Designing a minibinder for a Sel1 repeat protein

How does a small helical protein grip a surface crowded with charges? This site, on a Sel1 repeat family protein from an unclassified Streptomyces, mixes acidic residues, arginines and histidines with a few hydrophobic side chains. Water already suits its polar groups, so a binder must compensate for the water it displaces. All structures and binding effects described here are computed predictions, not measurements.

Target sequence: MKKDPREALRLFQGSASAGDATAQFNLAGMYLRGIGVKESRGEALGLLRKASEGGLDAASRLLGEMNMEEGDLAEARRCFELAVSQGSYRALMHLGKMYRDGVGGNVDRVRALMCFLKLLDIDNGDGFHEAHDLVWDMTDDEIREGAQLAGRRQEGEVLVDNKKRGKR

Starting binder: MDEEAEAFLEEFEKAQDKYRKAPRKIIKQLIELPGSDDDEKFEELFEEFEEVYKDYKEVVEEIKEAIYEVLEDEDNEELKELLDEIN

This is the structural model for those sequences.
């Protein structure tokens, strides 16, 4: 028998009311999709803000994505920064691109590089690809700083060496 | 877990396992490569990295497209959750 959305709703509502950030996040997802409840972006946002305040990185990341969709780019950047500070690896690609392109704030290539290289912590090679492209706009000192912030000094030296070779 | 969603999850995890470690291995080889006298090998390793990255993204997109096709005909919450995880 397929999962009963009304049963899932009851479970999440109880835990969410007690302040469980994961339950608040799951209930918000139900409101966004209209599963067991009438779809409501407003109810979802309220729950996600509570879950984010409770320290749940997934909630902060989803708020960032929702603000991106609405064009509120400064708030999206703040949400992704919060998500990363809460331990989100999944927010790093969003945040890195925002730092790289000056979306929602100033360009910050050092922090963009930090974000991209930190993705190697979860074996995400997409980050190193982005880092490889980015370093052509950075000085060697900036590359080393970004790599140090990510805990990836050796990868930073590879990037510096590749840039010296003049191949892109 | 739905049997169909489990099948797609296994396929995605297989793709990750196949392609995840190769970029890390290539990066390790770049770190260990001796100095500037080996420019051709350095370039070959970066080209290999780019190819592995491209191949992985293509496989992941194929899996996503297959999931989207199922979702056009079937309301499957576990597949929707898997798409969120992949994206």

Each trial alters the parent sequence, meaning the best design so far, and is compared with it. Target residues are labelled as such; all others belong to the binder.

1. What happens with glutamine in place of Phe46 and methionine in place of Glu50? In helix 2, Phe46 rests against target Phe128, His132, Val158 and Asn162, while Glu50 hydrogen-bonds to target His129. Result: The predicted effect is negative, and the variant cannot be placed reliably. Losing either the aromatic packing or the hydrogen bond could be responsible.

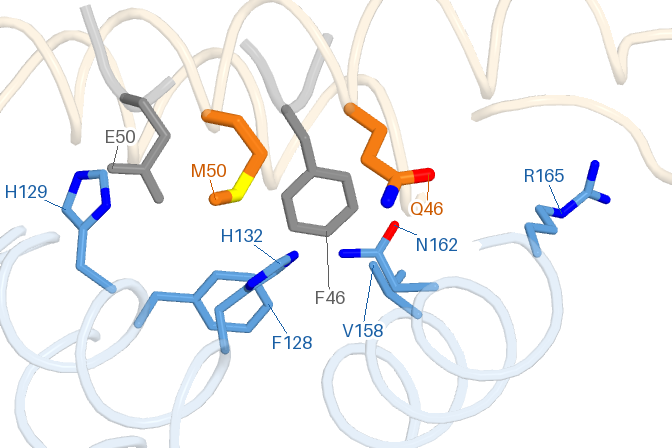
Gln46 and Met50 (orange) replace Phe46 and Glu50 (gray) near target Phe128, His129 and His132 (blue). Each close-up shows one of several predicted models, with close polar atoms joined by dashes; the text counts only contacts that most of the models share.

2. What about glutamine in place of Phe46 with asparagine in place of Glu85, a helix 3 residue that grazes target Arg90? Result: This pair is predicted to diminish binding, with no dependable arrangement of the complex. Suspicion falls on the shared loss of the phenylalanine ring, although that substitution is never tested alone.

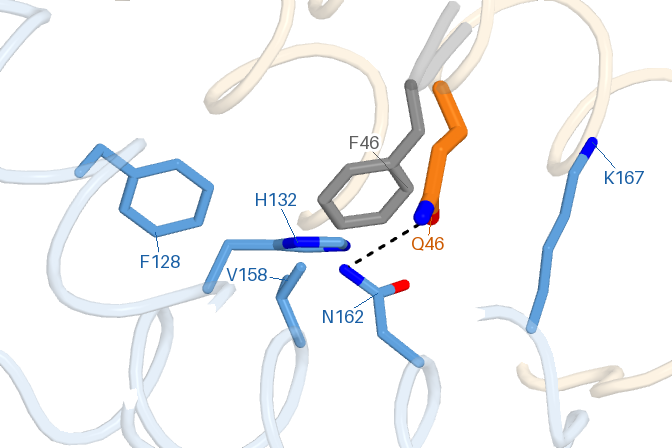
Glutamine in place of Phe46, near target Phe128, His132 and Val158.

3. How does the binder respond to proline in place of Arg20 and arginine in place of Asp84? Arg20, in helix 1, contacts target Asp123; Asp84, in helix 3, has a backbone hydrogen bond with target Arg90. Result: The predicted effect is negative, and the docking is uncertain. Proline may disturb the helix, or the new arginine may repel target Arg90.

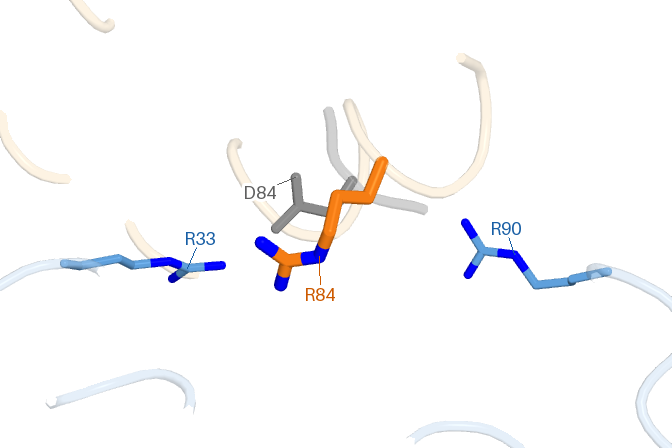
Arginine in place of Asp84, overlaid on the parent's pose, with target Arg33 and Arg90.

4. What follows from aspartate in place of both Glu74 and Glu77? Loop residue Glu74 has no lasting target contact, while Glu77, in helix 3, forms a salt bridge with target Arg33. Result: Predicted binding is about the same. Neither aspartate holds the target, and Phe49 gains contact with target Gly125. The bridge appears dispensable.

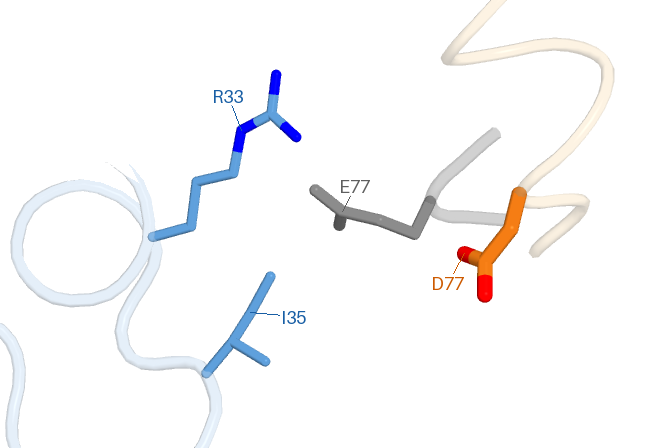
Aspartate in place of Glu77, with target Arg33 and Ile35.

5. What does tryptophan in place of Asp38 do? This loop aspartate only brushes target Arg165. Result: The substitution is predicted to diminish binding. No reliable structure shows why, but a bulky ring may fit the loop poorly, or the negative charge may matter near the arginine.

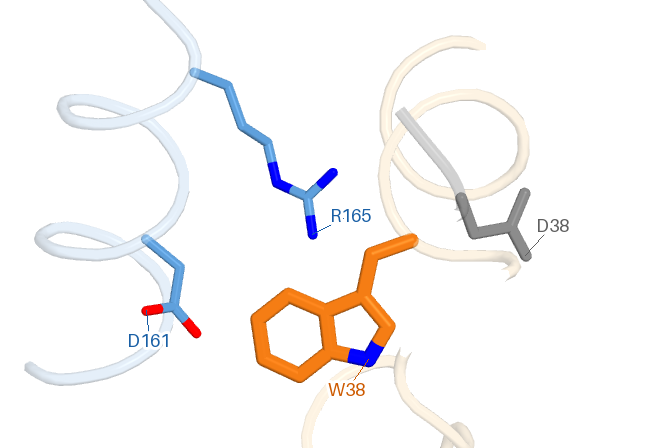
Tryptophan in place of Asp38, overlaid on the parent's pose, with target Asp161 and Arg165.

6. How does aspartate in place of Phe42 fare? This helix 2 ring lies against target Asp161, Asn162 and Arg165. Result: The predicted effect is negative, and the binder's placement is unresolved. Aspartate probably sacrifices broad packing and may repel target Asp161.

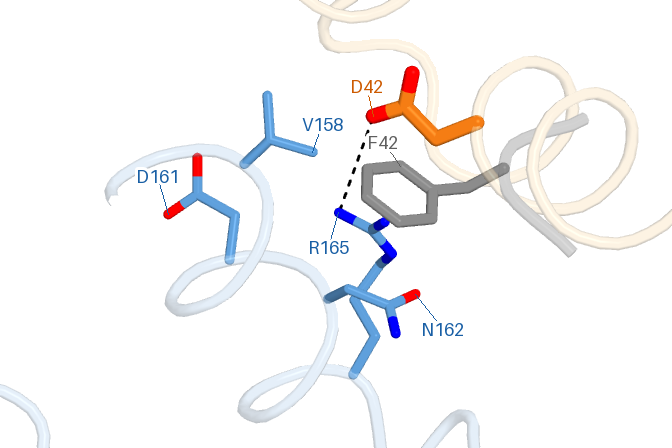
Aspartate in place of Phe42, near target Asp161, Asn162 and Arg165.

7. What comes of tyrosine in place of Asp75, a loop residue without a regular target partner? Result: It is predicted to boost binding, and Tyr75 joins the parent sequence. The ring meets target Ile35, plausibly covering hydrophobic surface that a short, charged side chain cannot.

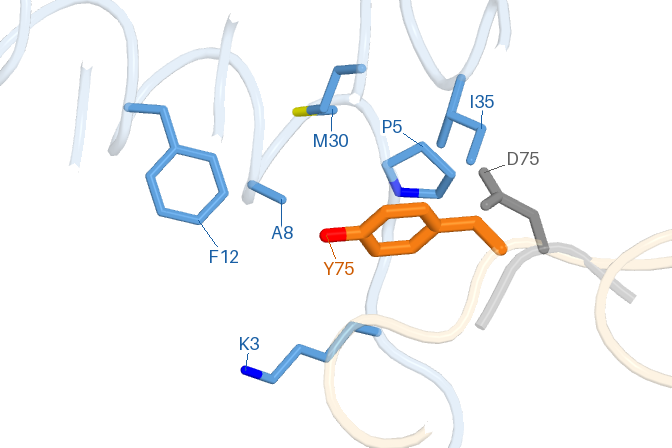
Tyrosine in place of Asp75, with the old binder overlaid on the new pose, near target Phe12, Met30 and Ile35.

8. With Tyr75 present, what does tryptophan in place of Asp38 do at the loop's glancing contact with target Arg165? Result: The predicted effect is strongly negative, again without a trustworthy structure. Both backgrounds suggest that this position prefers a small or acidic residue.

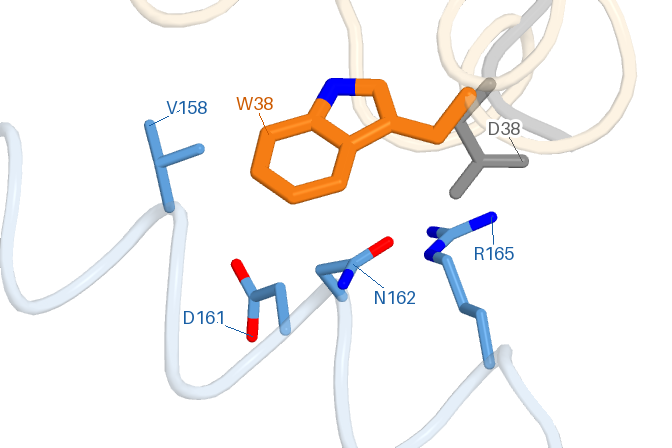
Tryptophan in place of Asp38, with target Val158, Asp161, Asn162 and Arg165.

9. What happens with valine in place of Pro23 and serine in place of Pro34? Pro23, in helix 1, skims target Gly125; loop residue Pro34 has no consistent contact. Result: The pair is predicted to boost binding greatly, and both enter the parent sequence. Val23 settles against target Gly125, and Ser34 hydrogen-bonds to target Asp161. Tyr19 now also packs against target Gly125 and hydrogen-bonds to the backbone of target Gly125 and Asp126. Removing the prolines may regularize the helix and free the loop, but neither substitution can be credited alone.

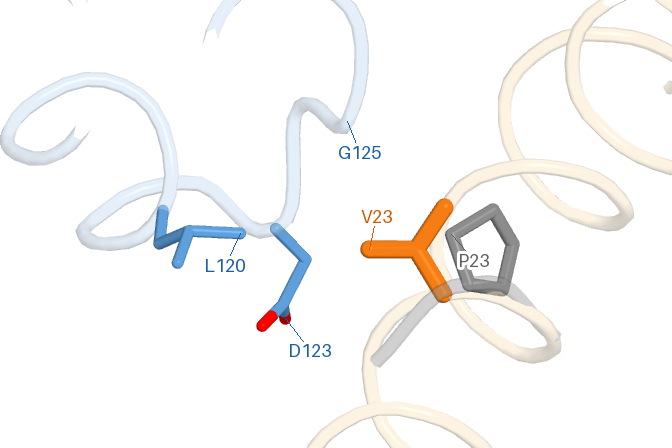
Valine in place of Pro23, near target Leu120, Asp123 and Gly125.

10. What about threonine in place of Ser36 and aspartate in place of Glu81? Loop residue Ser36 has a backbone hydrogen bond with target Arg165, and Glu81, in helix 3, forms a salt bridge with target Arg33. Result: The predicted effect is neutral. Both interactions survive, probably because one uses the backbone and the other retains its charge.

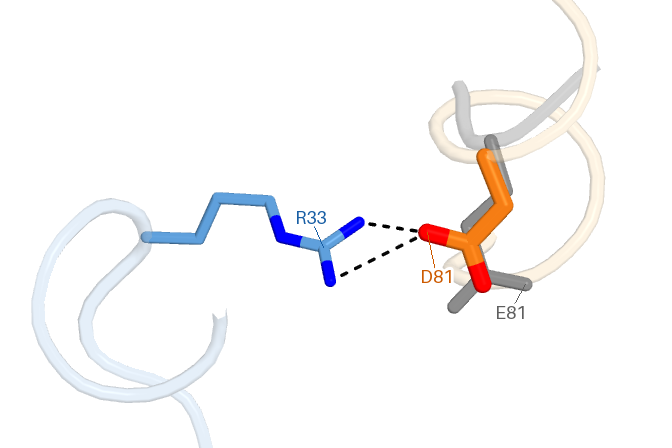
Aspartate in place of Glu81, beside target Arg33.

11. How does threonine in place of Ser36, beside target Arg165, combine with leucine in place of Lys80, a helix 3 residue lacking steady contact? Result: Predicted binding hardly moves. Thr36 keeps the backbone bond, Leu80 meets target Arg33, and Tyr75 regains a contact with target Ile35 that has lapsed in the parent sequence. Glu77 loses its bridge to target Arg33, perhaps offsetting the gains.

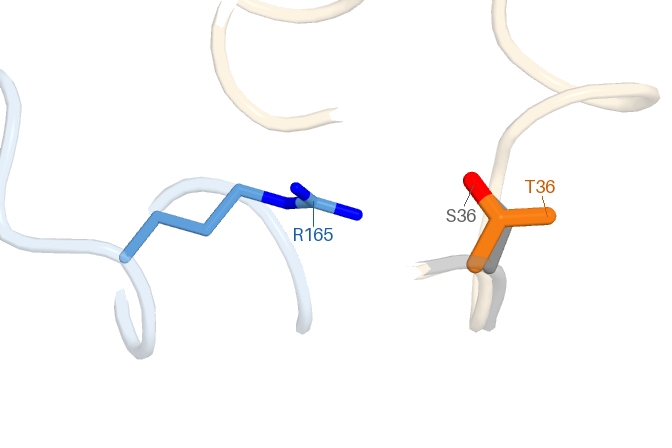
Threonine in place of Ser36, beside target Arg165.

12. What follows from alanine in place of Asp55 and aspartate in place of Glu81? Asp55, in helix 2, has no stable target partner, while Glu81 pairs with target Arg33. Result: Little change is predicted. Ala55 stays out of the interface and Asp81 keeps the bridge, which likely explains the tolerance.

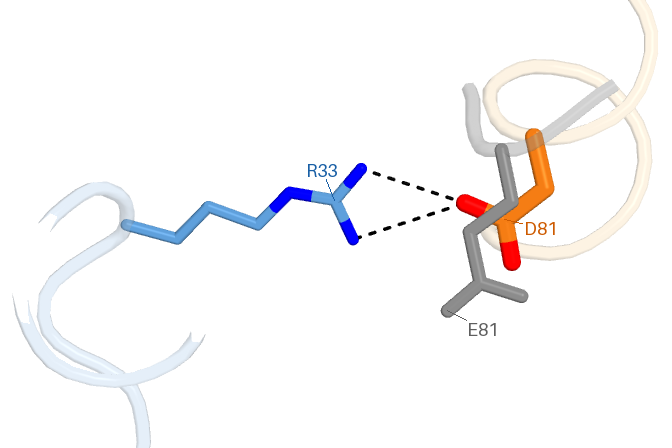
Target Arg33 with aspartate in place of the binder's Glu81.

13. What does aspartate in place of Glu81 do alone, opposite target Arg33? Result: The predicted effect is neutral. The salt bridge persists, suggesting that the flexible arginine accommodates either length of acid.

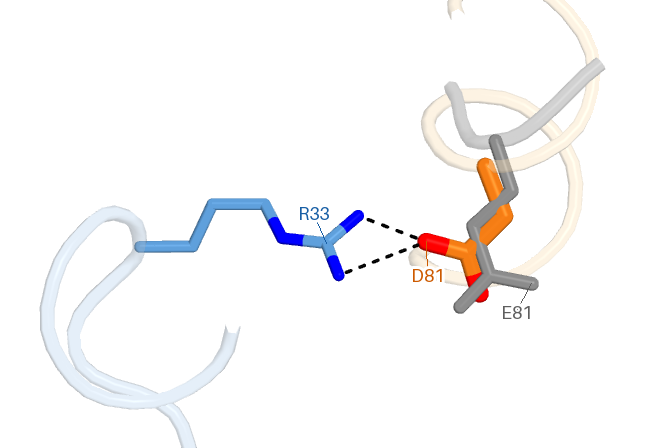
Aspartate in place of Glu81, shown with target Arg33.

14. How does phenylalanine in place of Tyr53 fare? This helix 2 tyrosine leans on target Asp126 and His129. Result: Predicted binding holds level. Phenylalanine keeps both contacts, so the hydroxyl appears unnecessary.

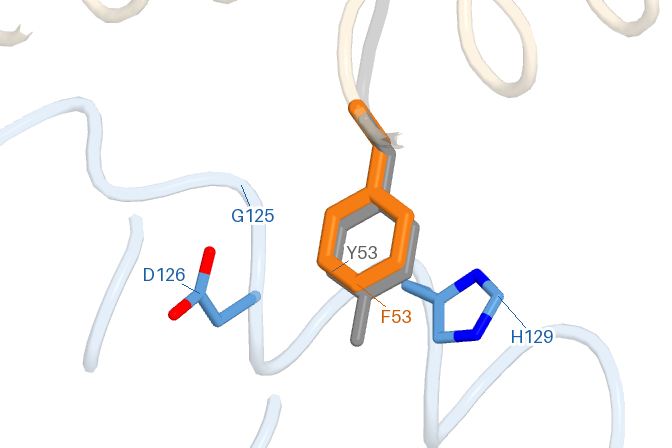
Phenylalanine in place of Tyr53, near target Gly125, Asp126 and His129.

15. What comes of asparagine in place of Ile31 and aspartate in place of Glu81? Ile31, in helix 1, touches target Gln154, Glu155 and Val158; Glu81 bridges to target Arg33. Result: The prediction is essentially unchanged. Asn31 contacts target Gln154, with a backbone hydrogen bond, and hydrogen-bonds to target Glu155. Ile27 gains contact with target Leu120, while Asp81 only grazes target Arg33. New polar bonds may compensate for lost packing.

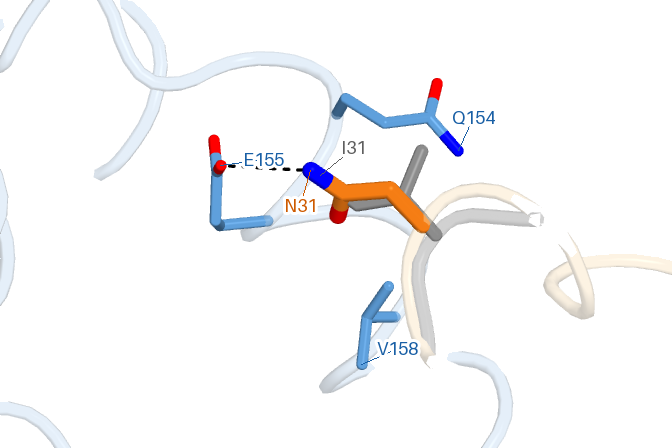
Asparagine in place of Ile31, near target Gln154, Glu155 and Val158.

16. What happens with threonine in place of Val23, which sits against target Gly125? Result: The predicted effect is neutral. Thr23 keeps that contact, while Ile27 trades target Glu155 for target Leu120. Threonine's similar branched shape probably lets it stand in for valine.

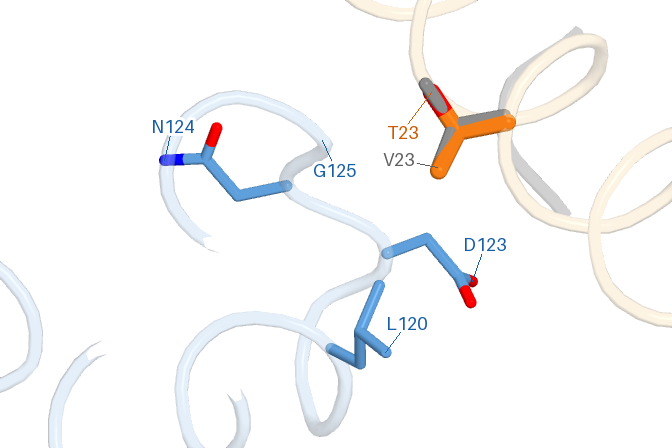
Threonine in place of Val23, near target Leu120, Asp123 and Gly125.

17. What does leucine in place of Lys80 do alone, where the lysine has no lasting contact? Result: Predicted binding stays about the same. Leu80 finds no steady partner here, and Glu77 loses its bridge to target Arg33, again suggesting that this bridge contributes little.

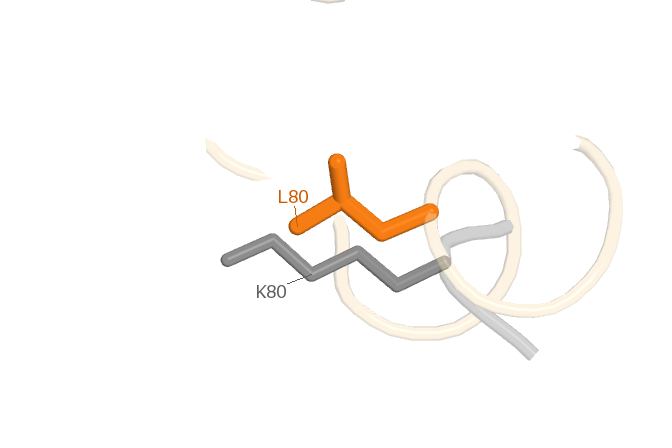
Leucine in place of Lys80, with no target residue near enough to draw.

The best design comes from trial 9. It carries Val23, Ser34 and Tyr75, has a confidently modelled interface, and is predicted to bind far better than the starting binder.

Final binder: MDEEAEAFLEEFEKAQDKYRKAVRKIIKQLIELSGSDDDEKFEELFEEFEEVYKDYKEVVEEIKEAIYEVLEDEYNEELKELLDEIN

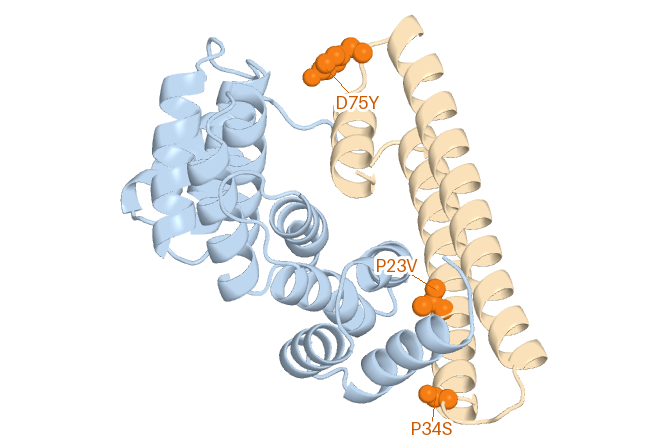
The final complex, with the target pale blue, the binder pale orange and the substituted side chains as orange spheres.

What does this target want? The predictions favor an aromatic face on helix 2: Phe42 against target Asp161, Asn162 and Arg165, Phe46 against target Phe128, His132 and Val158, and tyrosine or phenylalanine at position 53. Ile27, Leu30 and Phe49 also surround target Phe128, though they remain untested. Valine or threonine suits position 23 beside target Gly125, together with Ser34 bonding to target Asp161 and Tyr19 to the target backbone. Tyrosine is favored at position 75, although its contact with target Ile35 comes and goes.

The acids facing target Arg33 tolerate shortening, and position 31 accepts asparagine in the pairing tested. The predictions argue against aspartate at 42 and tryptophan at 38 and, less certainly because they appear only in pairs, against glutamine at 46 and proline at 20 combined with arginine at 84.